# A minibinder at the phenylalanine patch of a HEAT repeat protein

A phenylalanine near the N terminus is the only aromatic residue at this site on the target, a HEAT repeat domain-containing protein from Micrococcales. It sits among leucines and isoleucines on a helical surface bordered by arginines. Every structure and every statement about binding here comes from computation, with no experimental measurement behind it.

Target sequence: MQNRNDALIFGDREDPRRRLHAIFGGDEPASGQPPENALAWAREVLDPIIRAGGDELRAIRVLREAEPQLTLRSAVFLARHALRGA

Starting design, a 91-residue minibinder: SDDEKLERMLLYLQLQIEDVSSPKELLRLLRIAIRYVAGKSSYHARRFRRKARRVHRKYRGKAGEESRRELRRFKRDLRRVIREVRREMRQ

The binder's first helix lays Met9, Tyr12 and Gln16 against the target's Leu8–Phe10 stretch, and Leu11 and Leu15 against target Leu57 and Ile60. Its second helix adds Leu29, Ile32 and Tyr36 around target Ile9 and Phe10. Each change is made to the binder, in the best design so far, and judged against that design.

## The charged rim and the Ile9–Phe10 patch

Glu7Trp, in the first helix, ranks better. The glutamate forms a salt bridge with target Arg80 but also lies near the negative charge of target Glu56. The tryptophan makes no lasting contact, and binder Arg86 loses both its salt bridge to target Glu56 and its proximity to target Arg80. Relief of charge repulsion is therefore a likelier explanation than new packing. Trp7 is carried forward.

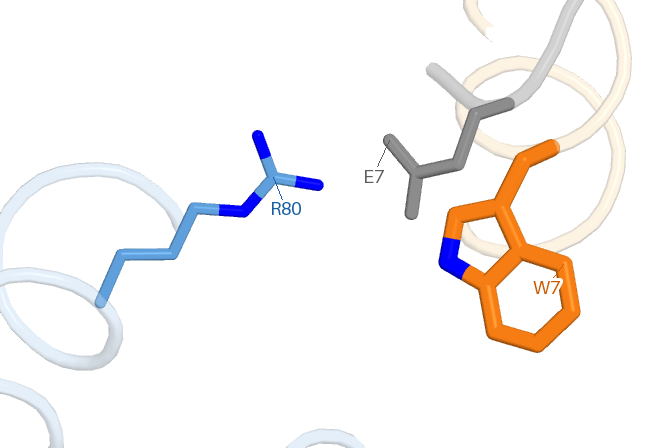
Glu7Trp near target Arg80, with the old side chain in gray, the new one in orange and the target's residues in blue. These views use one predicted model apiece and draw its polar contacts as dashes; only those that persist from model to model count as bonds in the text.

With Gln16Glu, computed binding goes down sharply. The glutamine hydrogen-bonds to the backbone of target Leu8 and Ile9 and rests against Ile9 and Leu72, while the variant has no reliably predicted placement. Glutamate has nearly the same shape, but it is charged and lacks the amide's hydrogen-bond donor, which probably makes it a poor partner for this backbone.

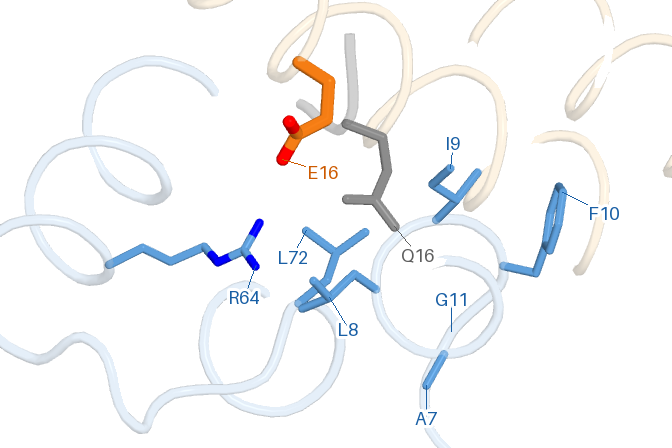
Gln16Glu beside target Leu8, Ile9 and Leu72.

Tyr36Glu, in the second helix, ranks far worse. The tyrosine lies against target Phe10, and with glutamate the binder's position on the target becomes uncertain. A short, charged side chain presumably cannot replace the broad surface that one aromatic ring offers another.

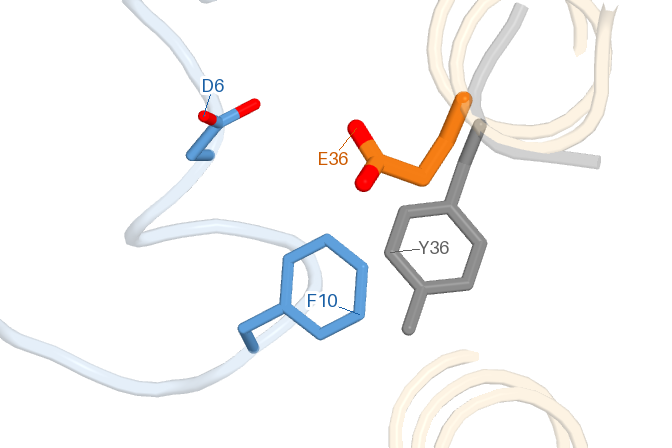
Tyr36Glu with target Asp6 and Phe10.

Tyr12His, in the first helix, brings a large drop in computed binding. The tyrosine spans two parts of the target, touching Ile9 and Phe10 on one side and Leu72 and Val76 on the other. No dependable complex emerges with histidine, whose smaller, more polar ring may be unable to fill this hydrophobic space.

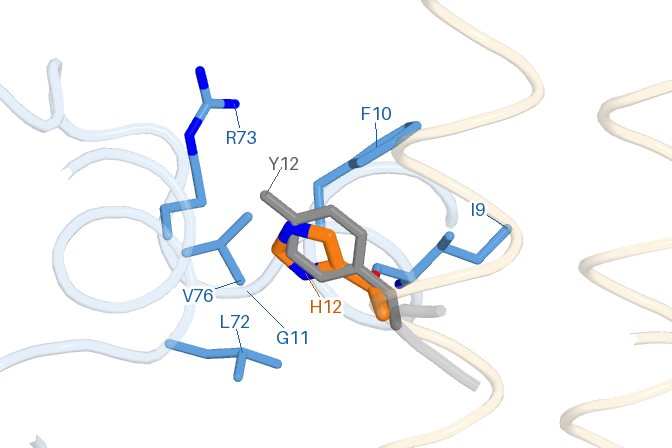
Tyr12His among target Ile9, Phe10, Leu72 and Val76.

## The hydrophobic face of the first helix

Leu15Met ranks worse. The leucine nestles against target Leu57, Ile60 and Leu72, and methionine keeps those partners while also reaching Arg61. The contacts alone do not explain the decline. One possibility is that compact, branched leucine fits here better than a longer, more flexible chain.

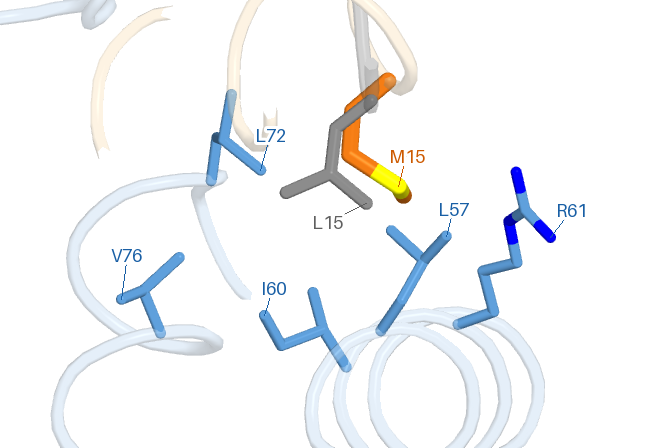
Leu15Met with target Leu57, Ile60, Arg61 and Leu72.

The opposite exchange nearby, Met9Leu, ranks far worse. The methionine lies across target Ile9 and Phe10, whereas the leucine design finds no convincing way to dock. Both side chains are hydrophobic, so shape is the likely issue: an unbranched chain may bend around these target residues where a branched one cannot.

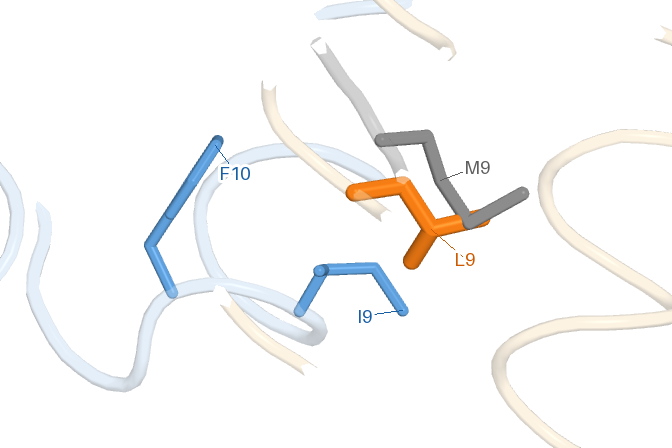
Met9Leu beside target Ile9 and Phe10.

Computed binding falls steeply with Leu15Ala. Alanine's methyl group is probably too short to take over the leucine's contacts with target Leu57, Ile60 and Leu72. That would leave a hydrophobic gap, although the predicted complex is too uncertain to show one.

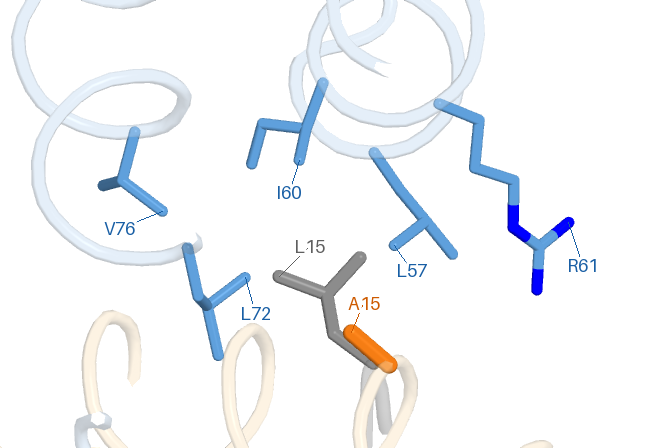
Leu15Ala facing target Leu57, Ile60 and Leu72.

## Along the first helix, between rim and center

Arg8Glu sends computed binding up. The binder's arginine touches target Phe10 but holds a positive charge close to target Arg73. Glutamate gives up the Phe10 contact and forms a salt bridge with target Arg80, so the gain plausibly comes from replacing repulsion with attraction along this basic edge. The best design so far now carries Trp7 and Glu8.

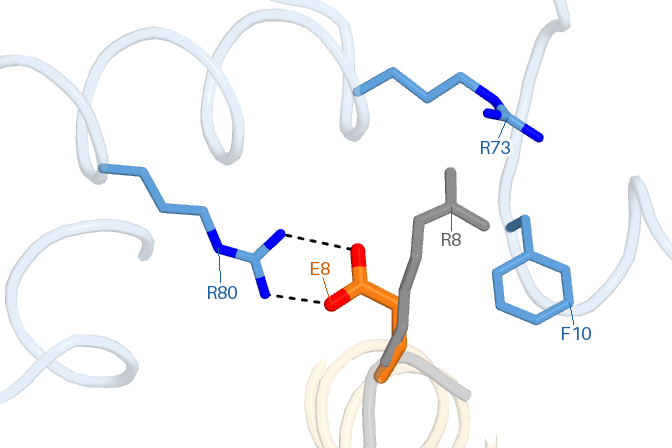
Arg8Glu with target Phe10, Arg73 and Arg80.

Gln16Glu, repeated with Glu8 in place, again ranks far worse. The glutamine still hydrogen-bonds to the backbone of target Leu8 and Ile9, and the glutamate design again cannot be placed with confidence. Better charge pairing at the rim apparently does not make up for losing the neutral amide.

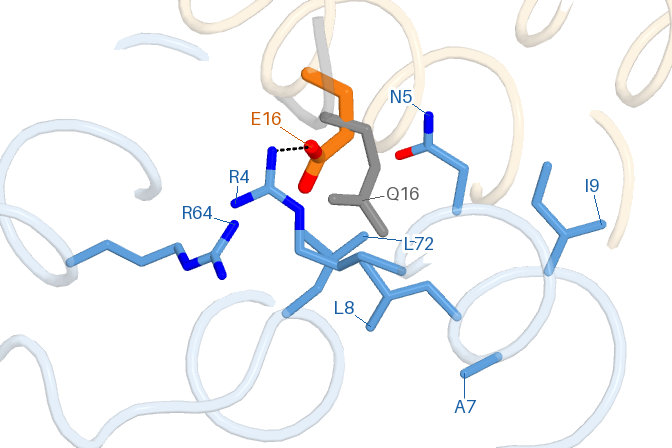
Gln16Glu near target Leu8, Ile9, Arg64 and Leu72.

Tyr12His is also repeated in this background, and computed binding goes far down. The tyrosine's contacts with target Ile9, Phe10, Leu72 and Val76 give way to a poorly defined complex. Seeing this with either Arg8 or Glu8 in the binder suggests that the problem is local to the ring.

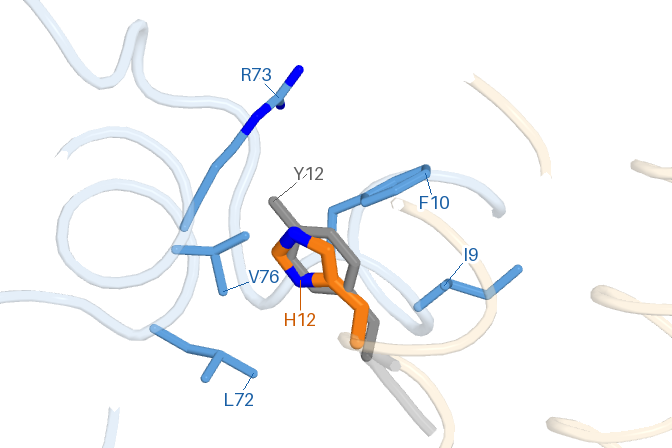
Tyr12His with target Ile9, Phe10, Leu72, Arg73 and Val76.

Trp7Lys leaves the ranking about where it is. The tryptophan only grazes target Glu56, and lysine forms no persistent contact despite its complementary charge. The large ring thus seems to add little of its own. Trp7 stays in the design.

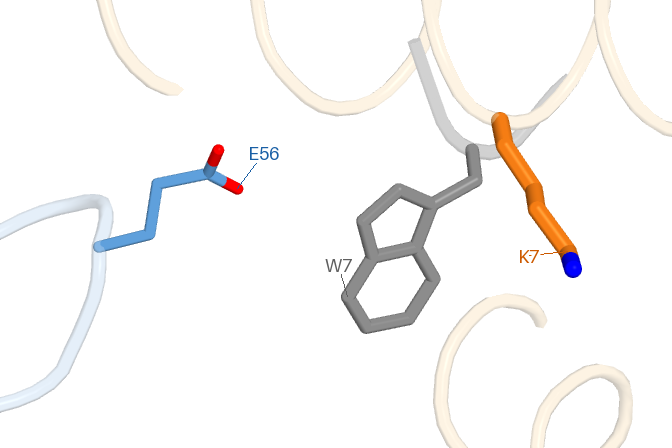
Trp7Lys near target Glu56.

Tyr12Met ranks far worse. Methionine still touches target Ile9, Phe10 and Leu72, but exchanges Val76 for Arg73. Elsewhere, binder Trp7 gains a hydrogen bond and packing with target Glu56, and binder Arg86 gains a salt bridge to it. Binder Asp19 loses its salt bridge with target Arg64, and binder Arg28 leaves target Leu8. These shifts suggest that the binder sits differently without the large, rigid tyrosine ring.

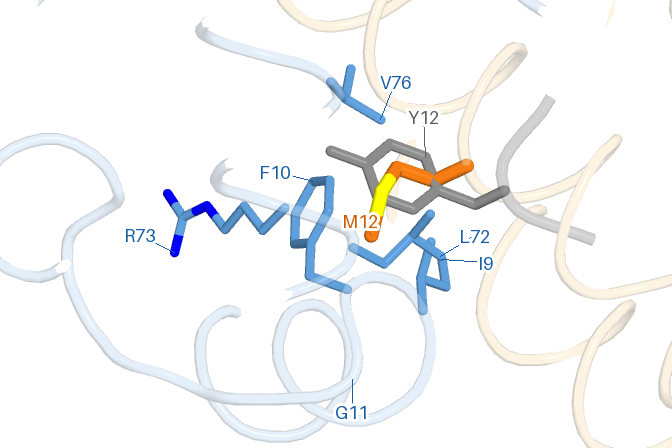
Tyr12Met among target Ile9, Phe10, Leu72, Arg73 and Val76.

With Trp7Arg, computed binding is essentially unchanged, and Trp7 is retained. The tryptophan's light touch on target Glu56 is lost, and arginine finds no stable partner. Since tryptophan, lysine and arginine rank alike, the earlier gain at this position probably comes from removing glutamate.

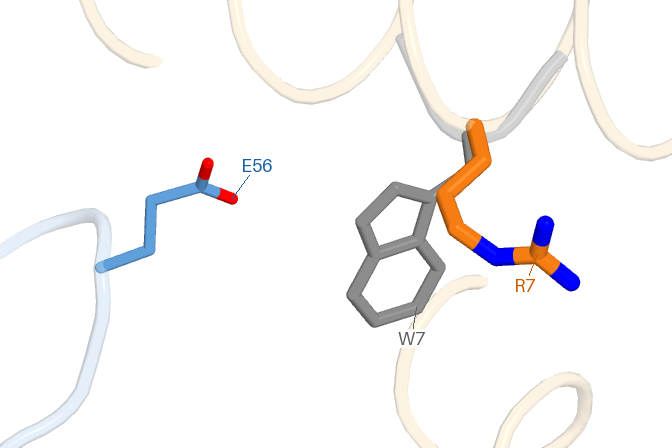
Trp7Arg near target Glu56.

## Where both helices meet the hydrophobic surface

Leu29Pro, in the second helix, lowers computed binding greatly. The leucine sits against target Leu8 and Ile9, which proline hardly reaches. Binder Gln16 also loses its hydrogen bond to the target's Ile9 backbone and its packing against Ile9 and Leu72. Proline lacks the backbone NH that supports a helix, so a distortion here may spread to the neighboring contacts.

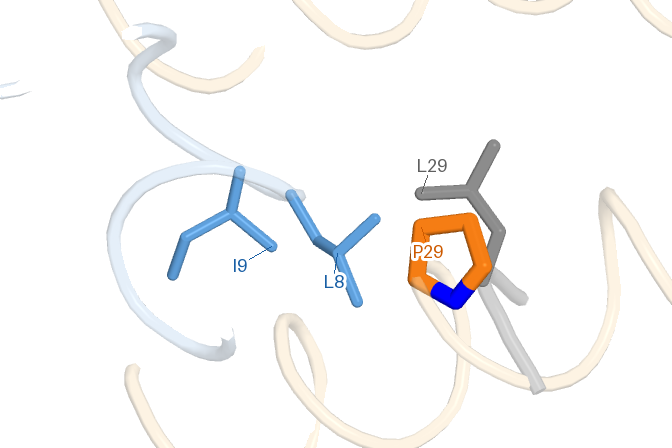
Leu29Pro beside target Leu8 and Ile9.

Back on the first helix, Leu15Trp ranks far worse. Tryptophan keeps the leucine's contacts with target Leu57, Ile60 and Leu72 and extends to Arg61 and Arg64. However, binder Gln16 loses its hydrogen bond to the target's Leu8 backbone and its contact with Leu72, and binder Asp19 separates from target Arg64. New links from binder Trp7 and Arg86 to target Glu56 do not compensate. The bulky ring may wedge part of the interface open.

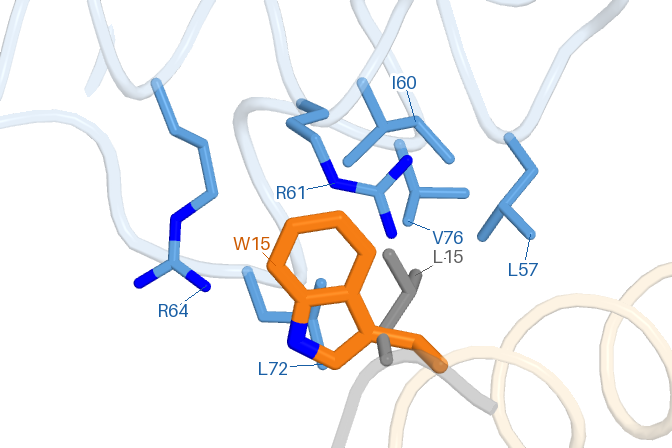
Leu15Trp with target Leu57, Ile60, Arg61, Arg64 and Leu72.

Tyr12Asp takes computed binding down by a wide margin. The ring that covers target Ile9, Phe10, Leu72 and Val76 is gone, and no trustworthy arrangement is predicted. Burying a charge is likely costly, but histidine and methionine also fare badly, so the loss of tyrosine's size and shape is the likely common cause.

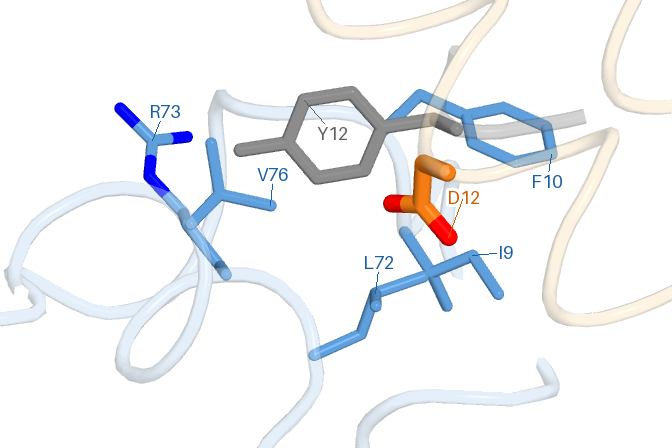
Tyr12Asp facing target Ile9, Phe10, Leu72 and Val76.

Arg28Val, in the second helix, ranks about the same and is not kept. The arginine leans on target Leu8, while the shorter valine only brushes it. The salt bridge from binder Asp19 to target Arg64 also disappears, which suggests that neither contact is decisive.

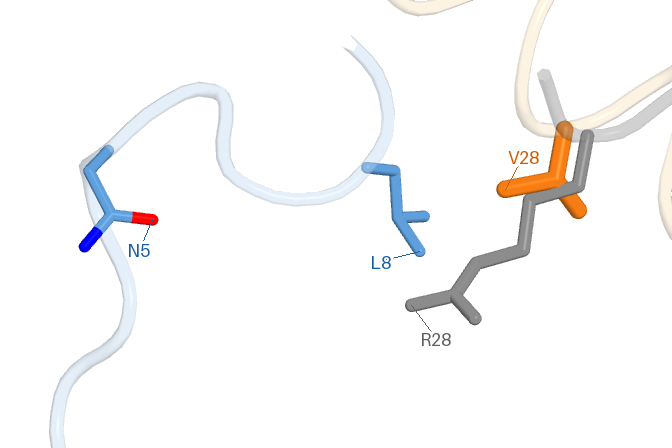
Arg28Val near target Asn5 and Leu8.

Leu15Glu ranks far worse. It replaces the leucine lying against target Leu57, Ile60 and Leu72 with a carboxylate, and the prediction no longer settles on a binding mode. Although target Arg61 and Arg64 are close, this position appears to face the hydrophobic surface, where stripping water from a charge is expensive.

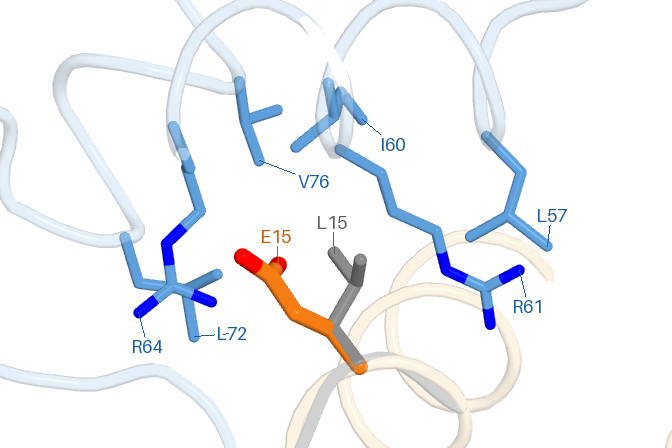
Leu15Glu, laid onto the earlier design's pose, with target Leu57, Ile60, Arg61, Arg64 and Leu72.

With Ile32Ala, in the second helix, computed binding goes up. The isoleucine touches target Asn5, Leu8 and Ile9, and alanine keeps Leu8 and Ile9. Binder Arg35 now reaches target Asn5, while binder Arg28 comes off target Leu8. The smaller side chain may let this helix settle more comfortably against the target's N-terminal helix. Ala32 is kept.

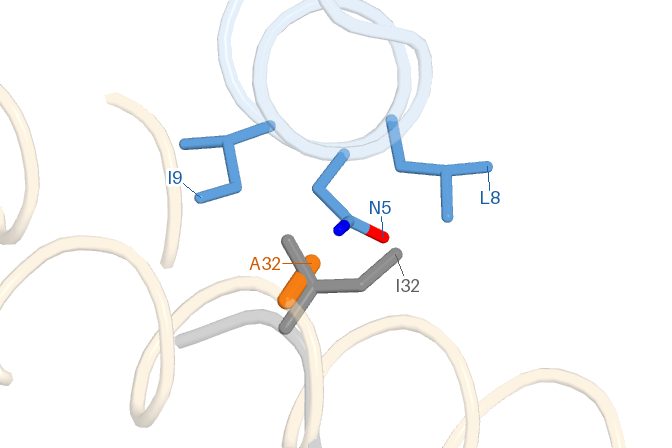
Ile32Ala beside target Asn5, Leu8 and Ile9.

## The whole interface

The best design overall combines Glu7Trp, Arg8Glu and Ile32Ala. It ranks far better than the starting design, and its interface is predicted with confidence.

Final sequence: SDDEKLWEMLLYLQLQIEDVSSPKELLRLLRAAIRYVAGKSSYHARRFRRKARRVHRKYRGKAGEESRRELRRFKRDLRRVIREVRREMRQ

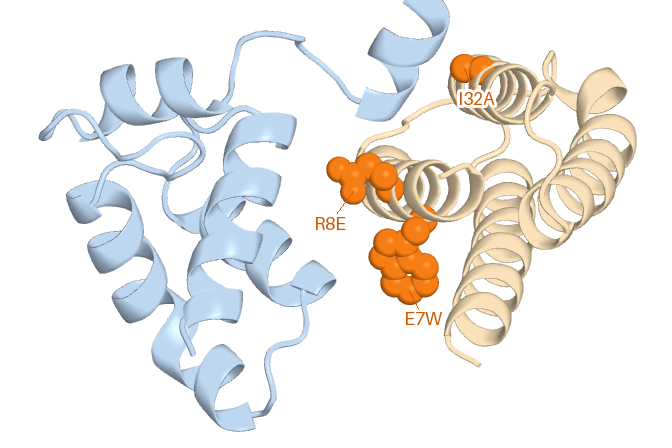
The whole final complex, with the target in pale blue, the binder in pale orange and the side chains that differ from the start as orange spheres.

The predictions favor a binder that encloses target Ile9 and Phe10 and covers the adjoining Leu57, Ile60 and Leu72 surface with closely fitted side chains. On the first helix, that means a flexible methionine at position 9, a large tyrosine ring at 12, a branched leucine at 15 and a neutral glutamine at 16 to hydrogen-bond with the target backbone. On the second helix, they favor leucine over proline at 29, a small alanine at 32 and an aromatic tyrosine at 36.

At the rim, they favor glutamate at binder position 8, paired with target Arg80, and a non-acidic residue at position 7, near target Glu56. Binder position 28 accepts either arginine or valine. The final model also pairs binder Glu18, Asp19 and Arg35 with target Arg61, Arg64 and Asn5, respectively, though no design changes those positions directly.

The predictions argue against acidic residues at binder positions 12, 15, 16 and 36, against proline within the contacting helix, and against either shrinking or enlarging Leu15. At the center of this site, even exchanging leucine and methionine lowers computed binding, so a side chain's shape appears to matter alongside its hydrophobicity.